The target is Nif-regulating protein A from Methanosarcina mazei: MHCLECGLVYIVSGLKVPEKISVRVFVNRIEHPFTHWVKLNAGELLREDEEIILDKVKTGYGSPFVITSLQIGVRRVPSALAEELDTIWARPLNEITFAKRRKIRQKHPMSFENITSTAGTSTASEYLEVVDES

The starting minibinder has 93 residues: NAFPAKMSERQLIWFIQDTMRTAVDYGLELIEKGKASEKKLDKIIDKLAKRLLKNIKKNEKYTGKKKVAKAGKKALKKMVKAAKAHLISVLNQ

Computed backbone of the complex, before any changes:
């Protein structure tokens, strides 16, 4: 390889390209909950409270969203690789005051888990459907 | 434009839970700031419950699943009661 620029590119560039996958995002808004799909690297690690950008044209929001939980099957976990996820739960940033409300929640903890008794729920029935496929 | 979500029973219950938890957190914030009363906290929870009931009914319309709607309404009723009780307990501390 005698092209100086081409030679450097070939030496530095890995032959591995990260696998891109589409991951479903459920936007957990009370007025209009909706679904959106994002492309992520399969090995990308996602965490609760991280910001995620959704397509402004498709969602109507130009601001970032915040991941509120990460769904794998019948569980929601605090972190996961993109390839493990069934659904990312998110809300617009302007509807969340995470740091302050986390402190308040810790001072006066409350759990709703004892109130719901959903036995035998199939993971297949948990897919969110997109009404518009455009 | 947003694509309406169709929710399974588990997802609907999680949606109701997440929304109620946010409302409880807001109520707790008002208590810490000295801006809360029992009447105001009840109103916040009741207003939210009405909106959540609309979402349960919309999900029933989009999915055709009456059992999911019934489960959602049952869960909502229990969570409203629990949320109000918790907020009043904290208010009176």
């Amino acid at each position: 390889m005698h092209c100086l620029e081409c030679g450097l590119v070939y030496i530095v560039s890995g032959l591995k390209v990260p696998e891109k996958i589409s991951v479903r995002v459920f936007v957990n808004r009370i007025e209009h909950p909706f679904t959106h799909w994002v492309k992520l690297n399969a090995g990308e690690l996602l965490r609760e409270d991280e910001e995620i950008i959704l397509d402004k044209v498709k969602t109507g929001y130009g601001s970032p969203f915040v991941i509120t939980s990460l769904q794998i099957g019948v569980r929601r976990v605090p972190s996961a690789l993109a390839e493990e996820l069934d659904t990312i739960w998110a809300r617009p940033l302007n509807e969340i005051t995470f740091a302050k409300r986390r402190k308040i929640r810790q001072k006066h903890p409350m759990s709703f888990e004892n109130i719901t008794s959903t036995a035998g729920t199939s993971t297949a029935s948990e897919y969110l459907e997109v009404v518009d496929e455009s | 434009n947003a694509f309406p979500a169709k929710m399974s029973e588990r997802q609907l219950i999680w949606f109701i839970q997440d929304t109620m938890r946010t409302a409880v957190d807001y109520g707790l914030e008002l208590i810490e700031k000295g801006k809360a009363s029992e009447k105001k906290l009840d109103k916040i929870i009741d207003k939210l419950a009405k909106r959540l009931l609309k979402n349960i009914k919309k999900n029933e319309k989009y999915t055709g699943k009456k059992k999911v709607a019934k489960a959602g309404k049952k869960a909502l009723k229990k969570m409203v009661k629990a949320a109000k009780a918790h907020l009043i307990s904290v208010l009176n501390q």

The binder's first helix lies across target strands bearing Phe26, Arg76, Trp89 and Arg91, and reaches a basic target helix carrying Arg101 and Arg105. Its second helix meets target Ile30, its third meets the loop around target His108, and its N-terminal loop runs beside target Thr35. All structures and binding outcomes here are computed rather than measured. Each candidate is compared with its parent, the best design so far.

Can you explain what p.Ala2Asn with p.Phe3Lys does to binding?

Result: Predicted binding is essentially unchanged, so the parent stays. Binder Asn2 adds a hydrogen bond to target His36, while Lys3 keeps the backbone pairing with target Thr35 and reaches target Glu133. The pose shifts and the first helix loses some packing, perhaps cancelling these gains.

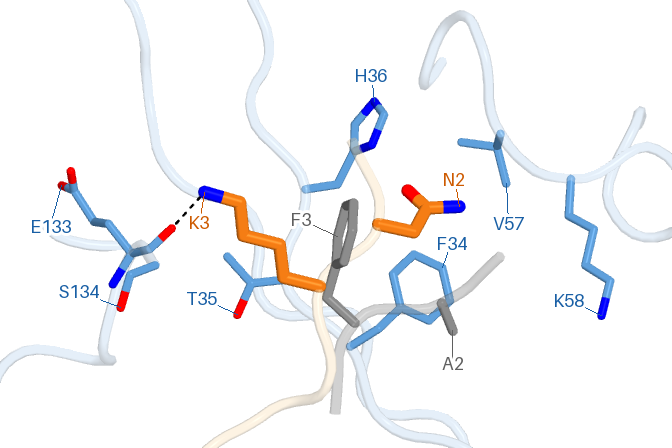
Mutations p.Ala2Asn and p.Phe3Lys, old side chains gray and new orange, with target Phe34, Thr35, His36 and Glu133 in blue. In every panel, a dashed line is a polar contact in that particular model; some don't hold up in repeat predictions, and the text doesn't count them.

Does p.Thr22Asp with p.Arg51Ile make a better or a worse binder?

Result: A better binder, as predicted here, and the new parent. On the first helix, Thr22 hydrogen-bonds to target Arg91, whereas Asp22 forms salt bridges with target Arg91 and Arg105. On the second, Ile51 gives up a salt bridge to target Glu31 but rests against it and Ile30. Charge matching plausibly helps, though neither mutation is tested alone.

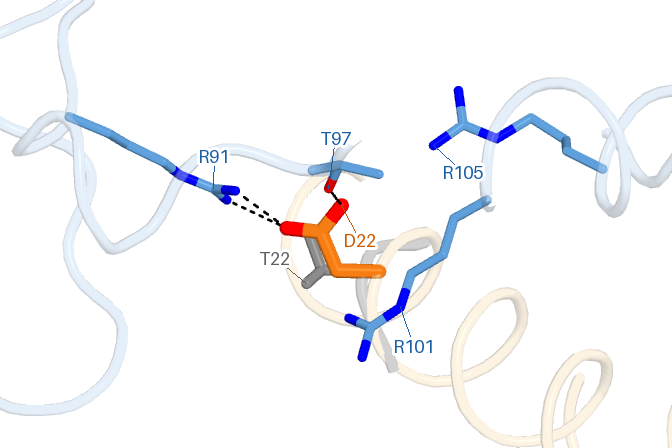
Mutation p.Thr22Asp with target Arg91, Arg101 and Arg105.

What is the effect of p.Leu48Val with p.Ile51His?

Result: Neutral, by prediction, so neither is kept. The shorter Val48 only grazes target Ile30, which leucine packs against, while His51 gains a hydrogen bond to target Glu31. The polar gain may offset the thinner packing.

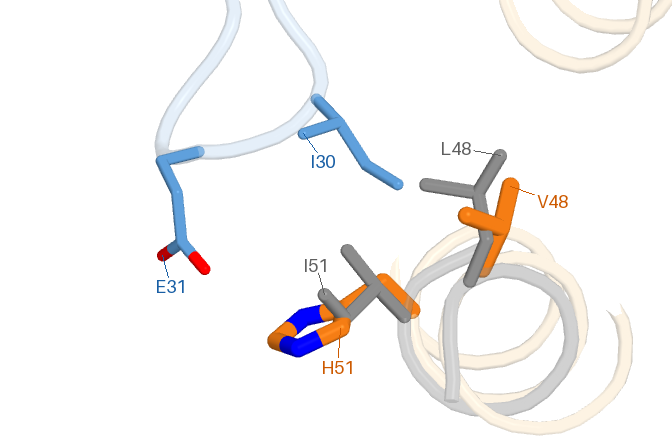
Mutations p.Leu48Val and p.Ile51His with target Ile30 and Glu31.

Is p.Lys6Asp with p.Asp42Ile predicted to strengthen or weaken binding?

Result: Predicted to weaken it greatly. Loop residue 6 swaps a backbone hydrogen bond to target Arg24 for a salt bridge, and second-helix residue 42 has no lasting target contact in either form. Binder Phe3 loses its pairing with target Thr35, suggesting that a disturbed loop outweighs the attractive charge.

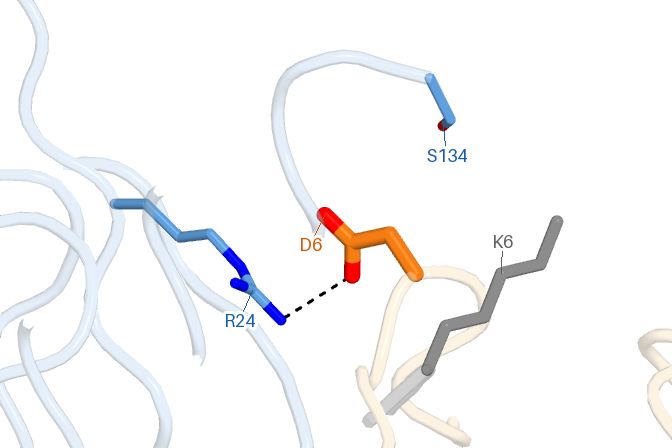
Mutation p.Lys6Asp with target Arg24 and Ser134.

What happens when the binder carries p.Asp18Gln and p.Gln93Leu?

Result: Predicted binding deteriorates sharply, and the binder cannot be placed reliably. In the parent, first-helix Asp18 hydrogen-bonds to target Asn28 and pairs with target Arg76, while terminal Gln93 merely brushes target His108. Neutral glutamine cannot form that salt bridge, making position 18 the likelier cause.

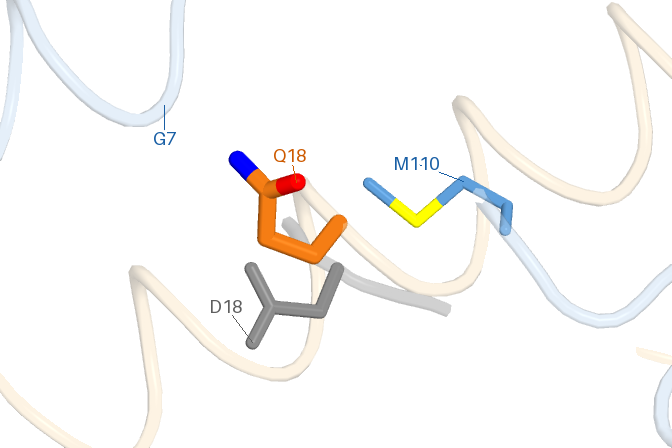
Mutation p.Asp18Gln with target Gly7 and Met110, the parent overlaid on the new pose.

Is it correct to say that p.Lys6Ser with p.Ser8His outperforms the parent?

Result: No; it is predicted to underperform. Ser6 hardly reaches target Arg24, and His8, replacing a serine with no stable contact, only skims target Gln71. Binder Ala2 takes over from Phe3 in pairing with target Thr35, so a slipped loop may be responsible.

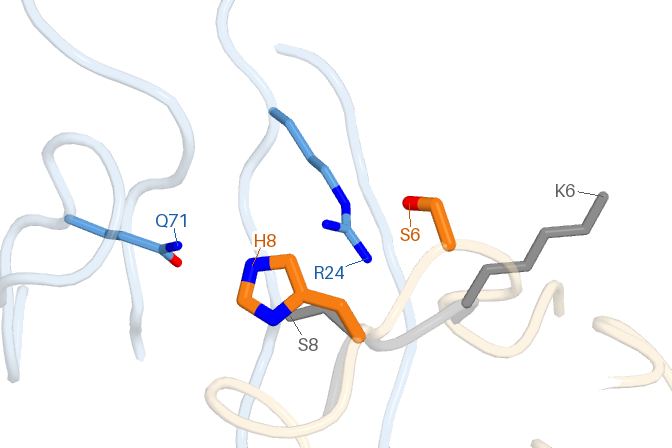
Mutations p.Lys6Ser and p.Ser8His with target Arg24 and Gln71, the parent overlaid on the new pose.

What does p.Arg21Glu with p.His86Phe do to binding?

Result: It probably impairs predicted binding. First-helix Glu21 removes a positive charge beside target Arg105, but loses arginine's hydrogen bond to the target Met110 backbone. Third-helix Phe86 still lies against target His108 but cannot hydrogen-bond to its backbone as histidine does. These losses may outweigh the relieved repulsion.

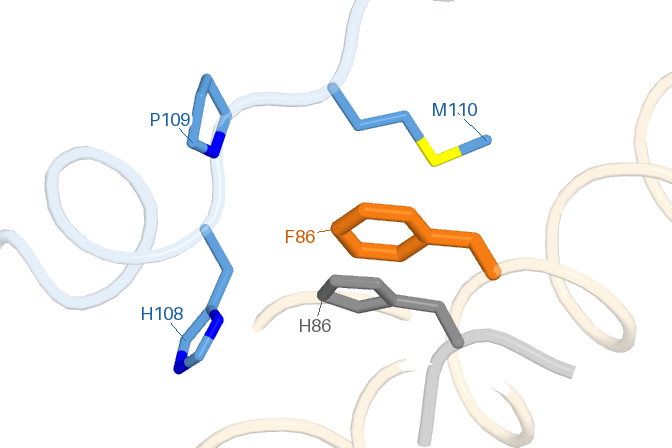
Mutation p.His86Phe with target His108, Pro109 and Met110.

Would you judge the candidate with p.Ser8Lys and p.Asp18Gln a better or a worse binder?

Result: A far worse binder by prediction, with no trustworthy pose. The parent's Ser8 has no steady partner, whereas Asp18 holds target Asn28 and Arg76. A second collapse with a different companion mutation strengthens the inference that Asp18 matters.

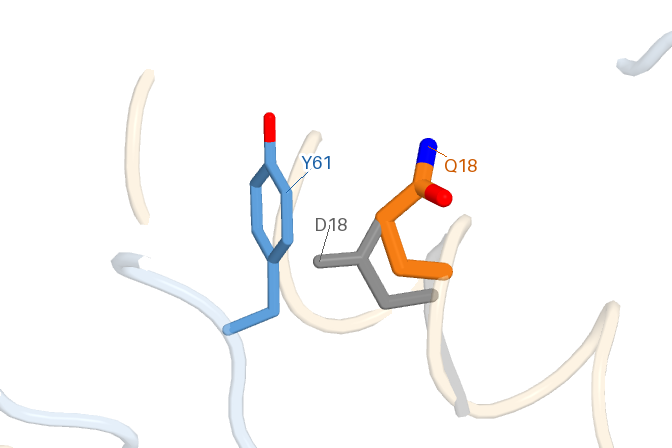
Mutation p.Asp18Gln with target Tyr61, the parent overlaid on the new pose.

What is the effect of p.Asn1Tyr with p.Arg10Tyr?

Result: Negative, in the prediction. Residue 1 trades a backbone hydrogen bond to target His36 for one to target Lys58. First-helix Tyr10 keeps target Val74 and adds target Tyr127. The pose shifts, however, and binder Gln17 and Met20 leave target Phe112, which may cost more than the new ring provides.

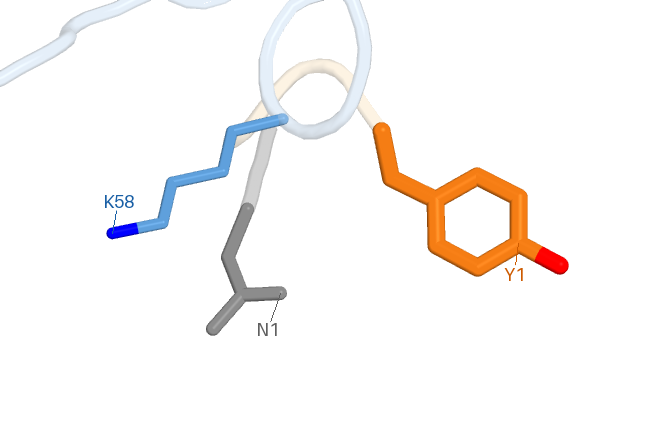
Mutation p.Asn1Tyr with target Lys58, the parent overlaid on the new pose.

Should p.Phe3Asn with p.Val90Tyr strengthen or weaken binding?

Result: The pair is predicted to weaken it. Asn3 keeps the backbone pairing with target Thr35 but loses phenylalanine's contact with target Trp37. Third-helix Tyr90 adds a hydrogen bond to target His108, while binder His86 loses its own. Either change could explain the decline.

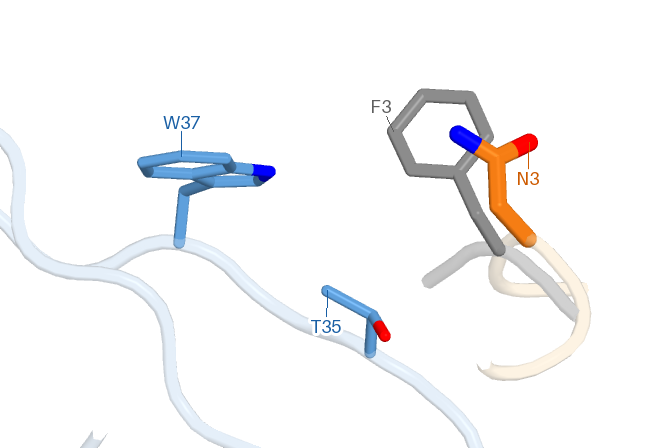
Mutation p.Phe3Asn with target Thr35 and Trp37.

What happens to binding with p.Phe15Ile and p.Tyr26Trp?

Result: It is expected to deteriorate greatly. On the first helix, Ile15 keeps target Phe26 and Asn28 but exchanges target Pro33 for Trp89, and Trp26 adds target Ile96 to its contact with Arg101. The pose shifts, and binder Phe3 loses its pairing with target Thr35. A branched side chain may fit poorly where a flat ring sits, though the bulkier Trp26 could also contribute.

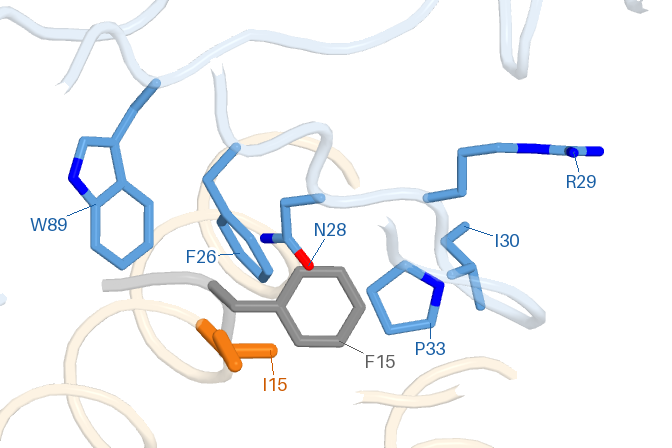
Mutation p.Phe15Ile with target Phe26, Asn28, Pro33 and Trp89.

Is it correct to say that p.Arg10Gln with p.Leu48Tyr outperforms the parent?

Result: Yes; it is predicted to outperform the parent and replaces it. Gln10 gives up arginine's contact with target Val74, and Tyr48 rests on target Ile30 as leucine does. These contacts do not explain the gain.

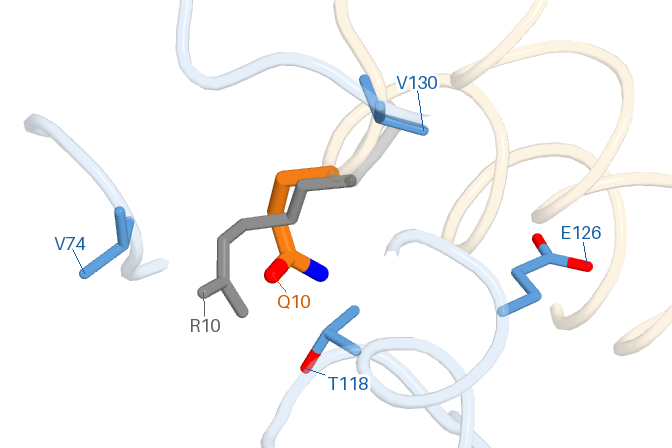
Mutation p.Arg10Gln with target Val74 and Glu126.

Can you explain what p.Phe3Lys with p.Tyr26Asp does to binding?

Result: It leaves predicted binding about the same, and the parent stays. Lys3 preserves the backbone pairing with target Thr35. Asp26 forms a salt bridge with target Arg101, where this parent's tyrosine has no steady contact. Binder Glu32 loses its bridge to target Lys107, so gains and losses may balance.

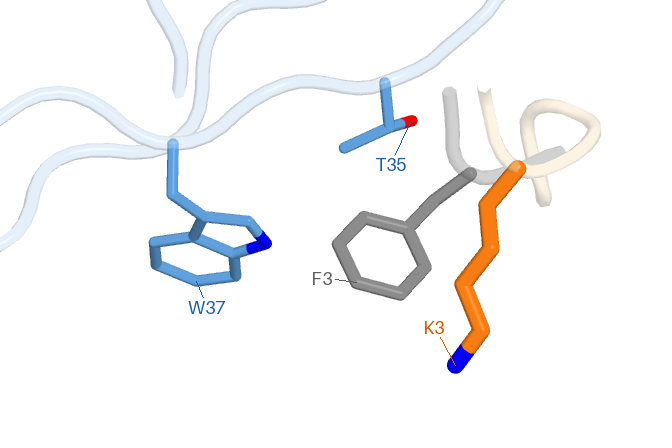
Mutation p.Phe3Lys with target Thr35 and Trp37.

Does p.Ala2Pro with p.Thr19Asn give a better or a worse binder?

Result: A better binder by prediction, and both mutations are kept. Pro2 settles against target Phe34, which alanine scarcely reaches. First-helix Asn19 retains threonine's contact with target Ile30 and adds hydrogen bonds to target Asn28 and Arg91. A stiffer loop and a well-placed amide could each help.

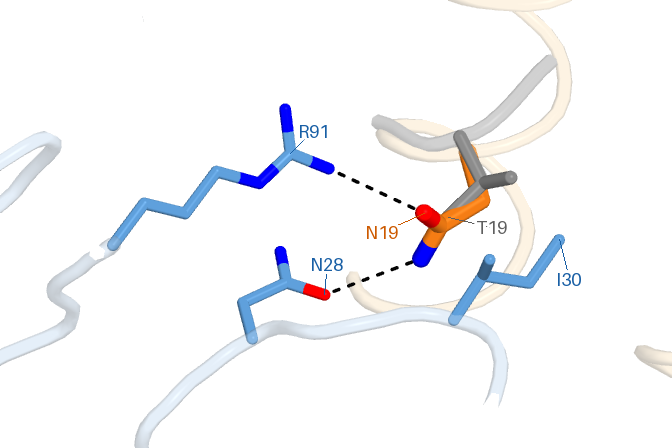
Mutation p.Thr19Asn with target Asn28, Ile30 and Arg91.

This candidate is the best overall and is predicted to bind far better than the start. It carries p.Ala2Pro, p.Arg10Gln, p.Thr19Asn, p.Thr22Asp, p.Leu48Tyr and p.Arg51Ile: NPFPAKMSEQQLIWFIQDNMRDAVDYGLELIEKGKASEKKLDKIIDKYAKILLKNIKKNEKYTGKKKVAKAGKKALKKMVKAAKAHLISVLNQ

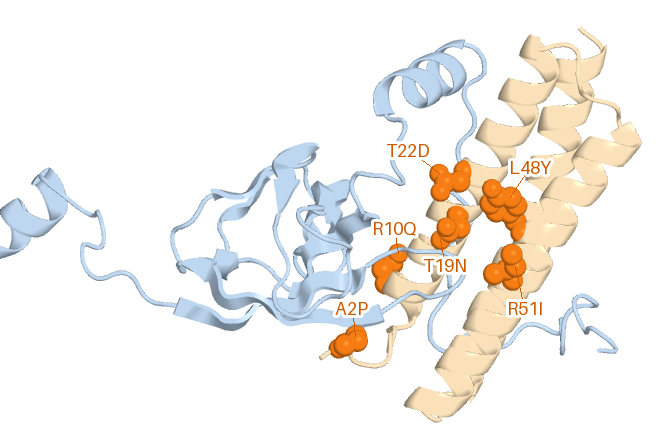
The final complex, target pale blue and binder pale orange, with side chains that differ from the start as orange spheres.

The predictions favor a first helix that combines aromatic packing with acidic and polar contacts. Binder Trp14 and Phe15 cover the surface around target Trp89 and Phe26. Binder Asp18, Asp22 and Asp25 meet the target's arginines 76, 91, 101 and 105, and Asn19 links target Asn28 and Arg91. Around this core, the favored design places hydrophobic or aromatic side chains at 48, 51 and 52 against target Ile30, a hydrogen-bonding histidine at 86 beside target His108, and a loop that sets Pro2 on target Phe34 and pairs its backbone with target Thr35.

Because the mutations come in pairs, individual preferences remain inferences. The predictions argue most clearly against neutralizing Asp18, and also caution against replacing Lys6 or Phe15. An extra salt bridge or hydrogen bond offers little predicted benefit when the N-terminal loop slips or established contacts are lost.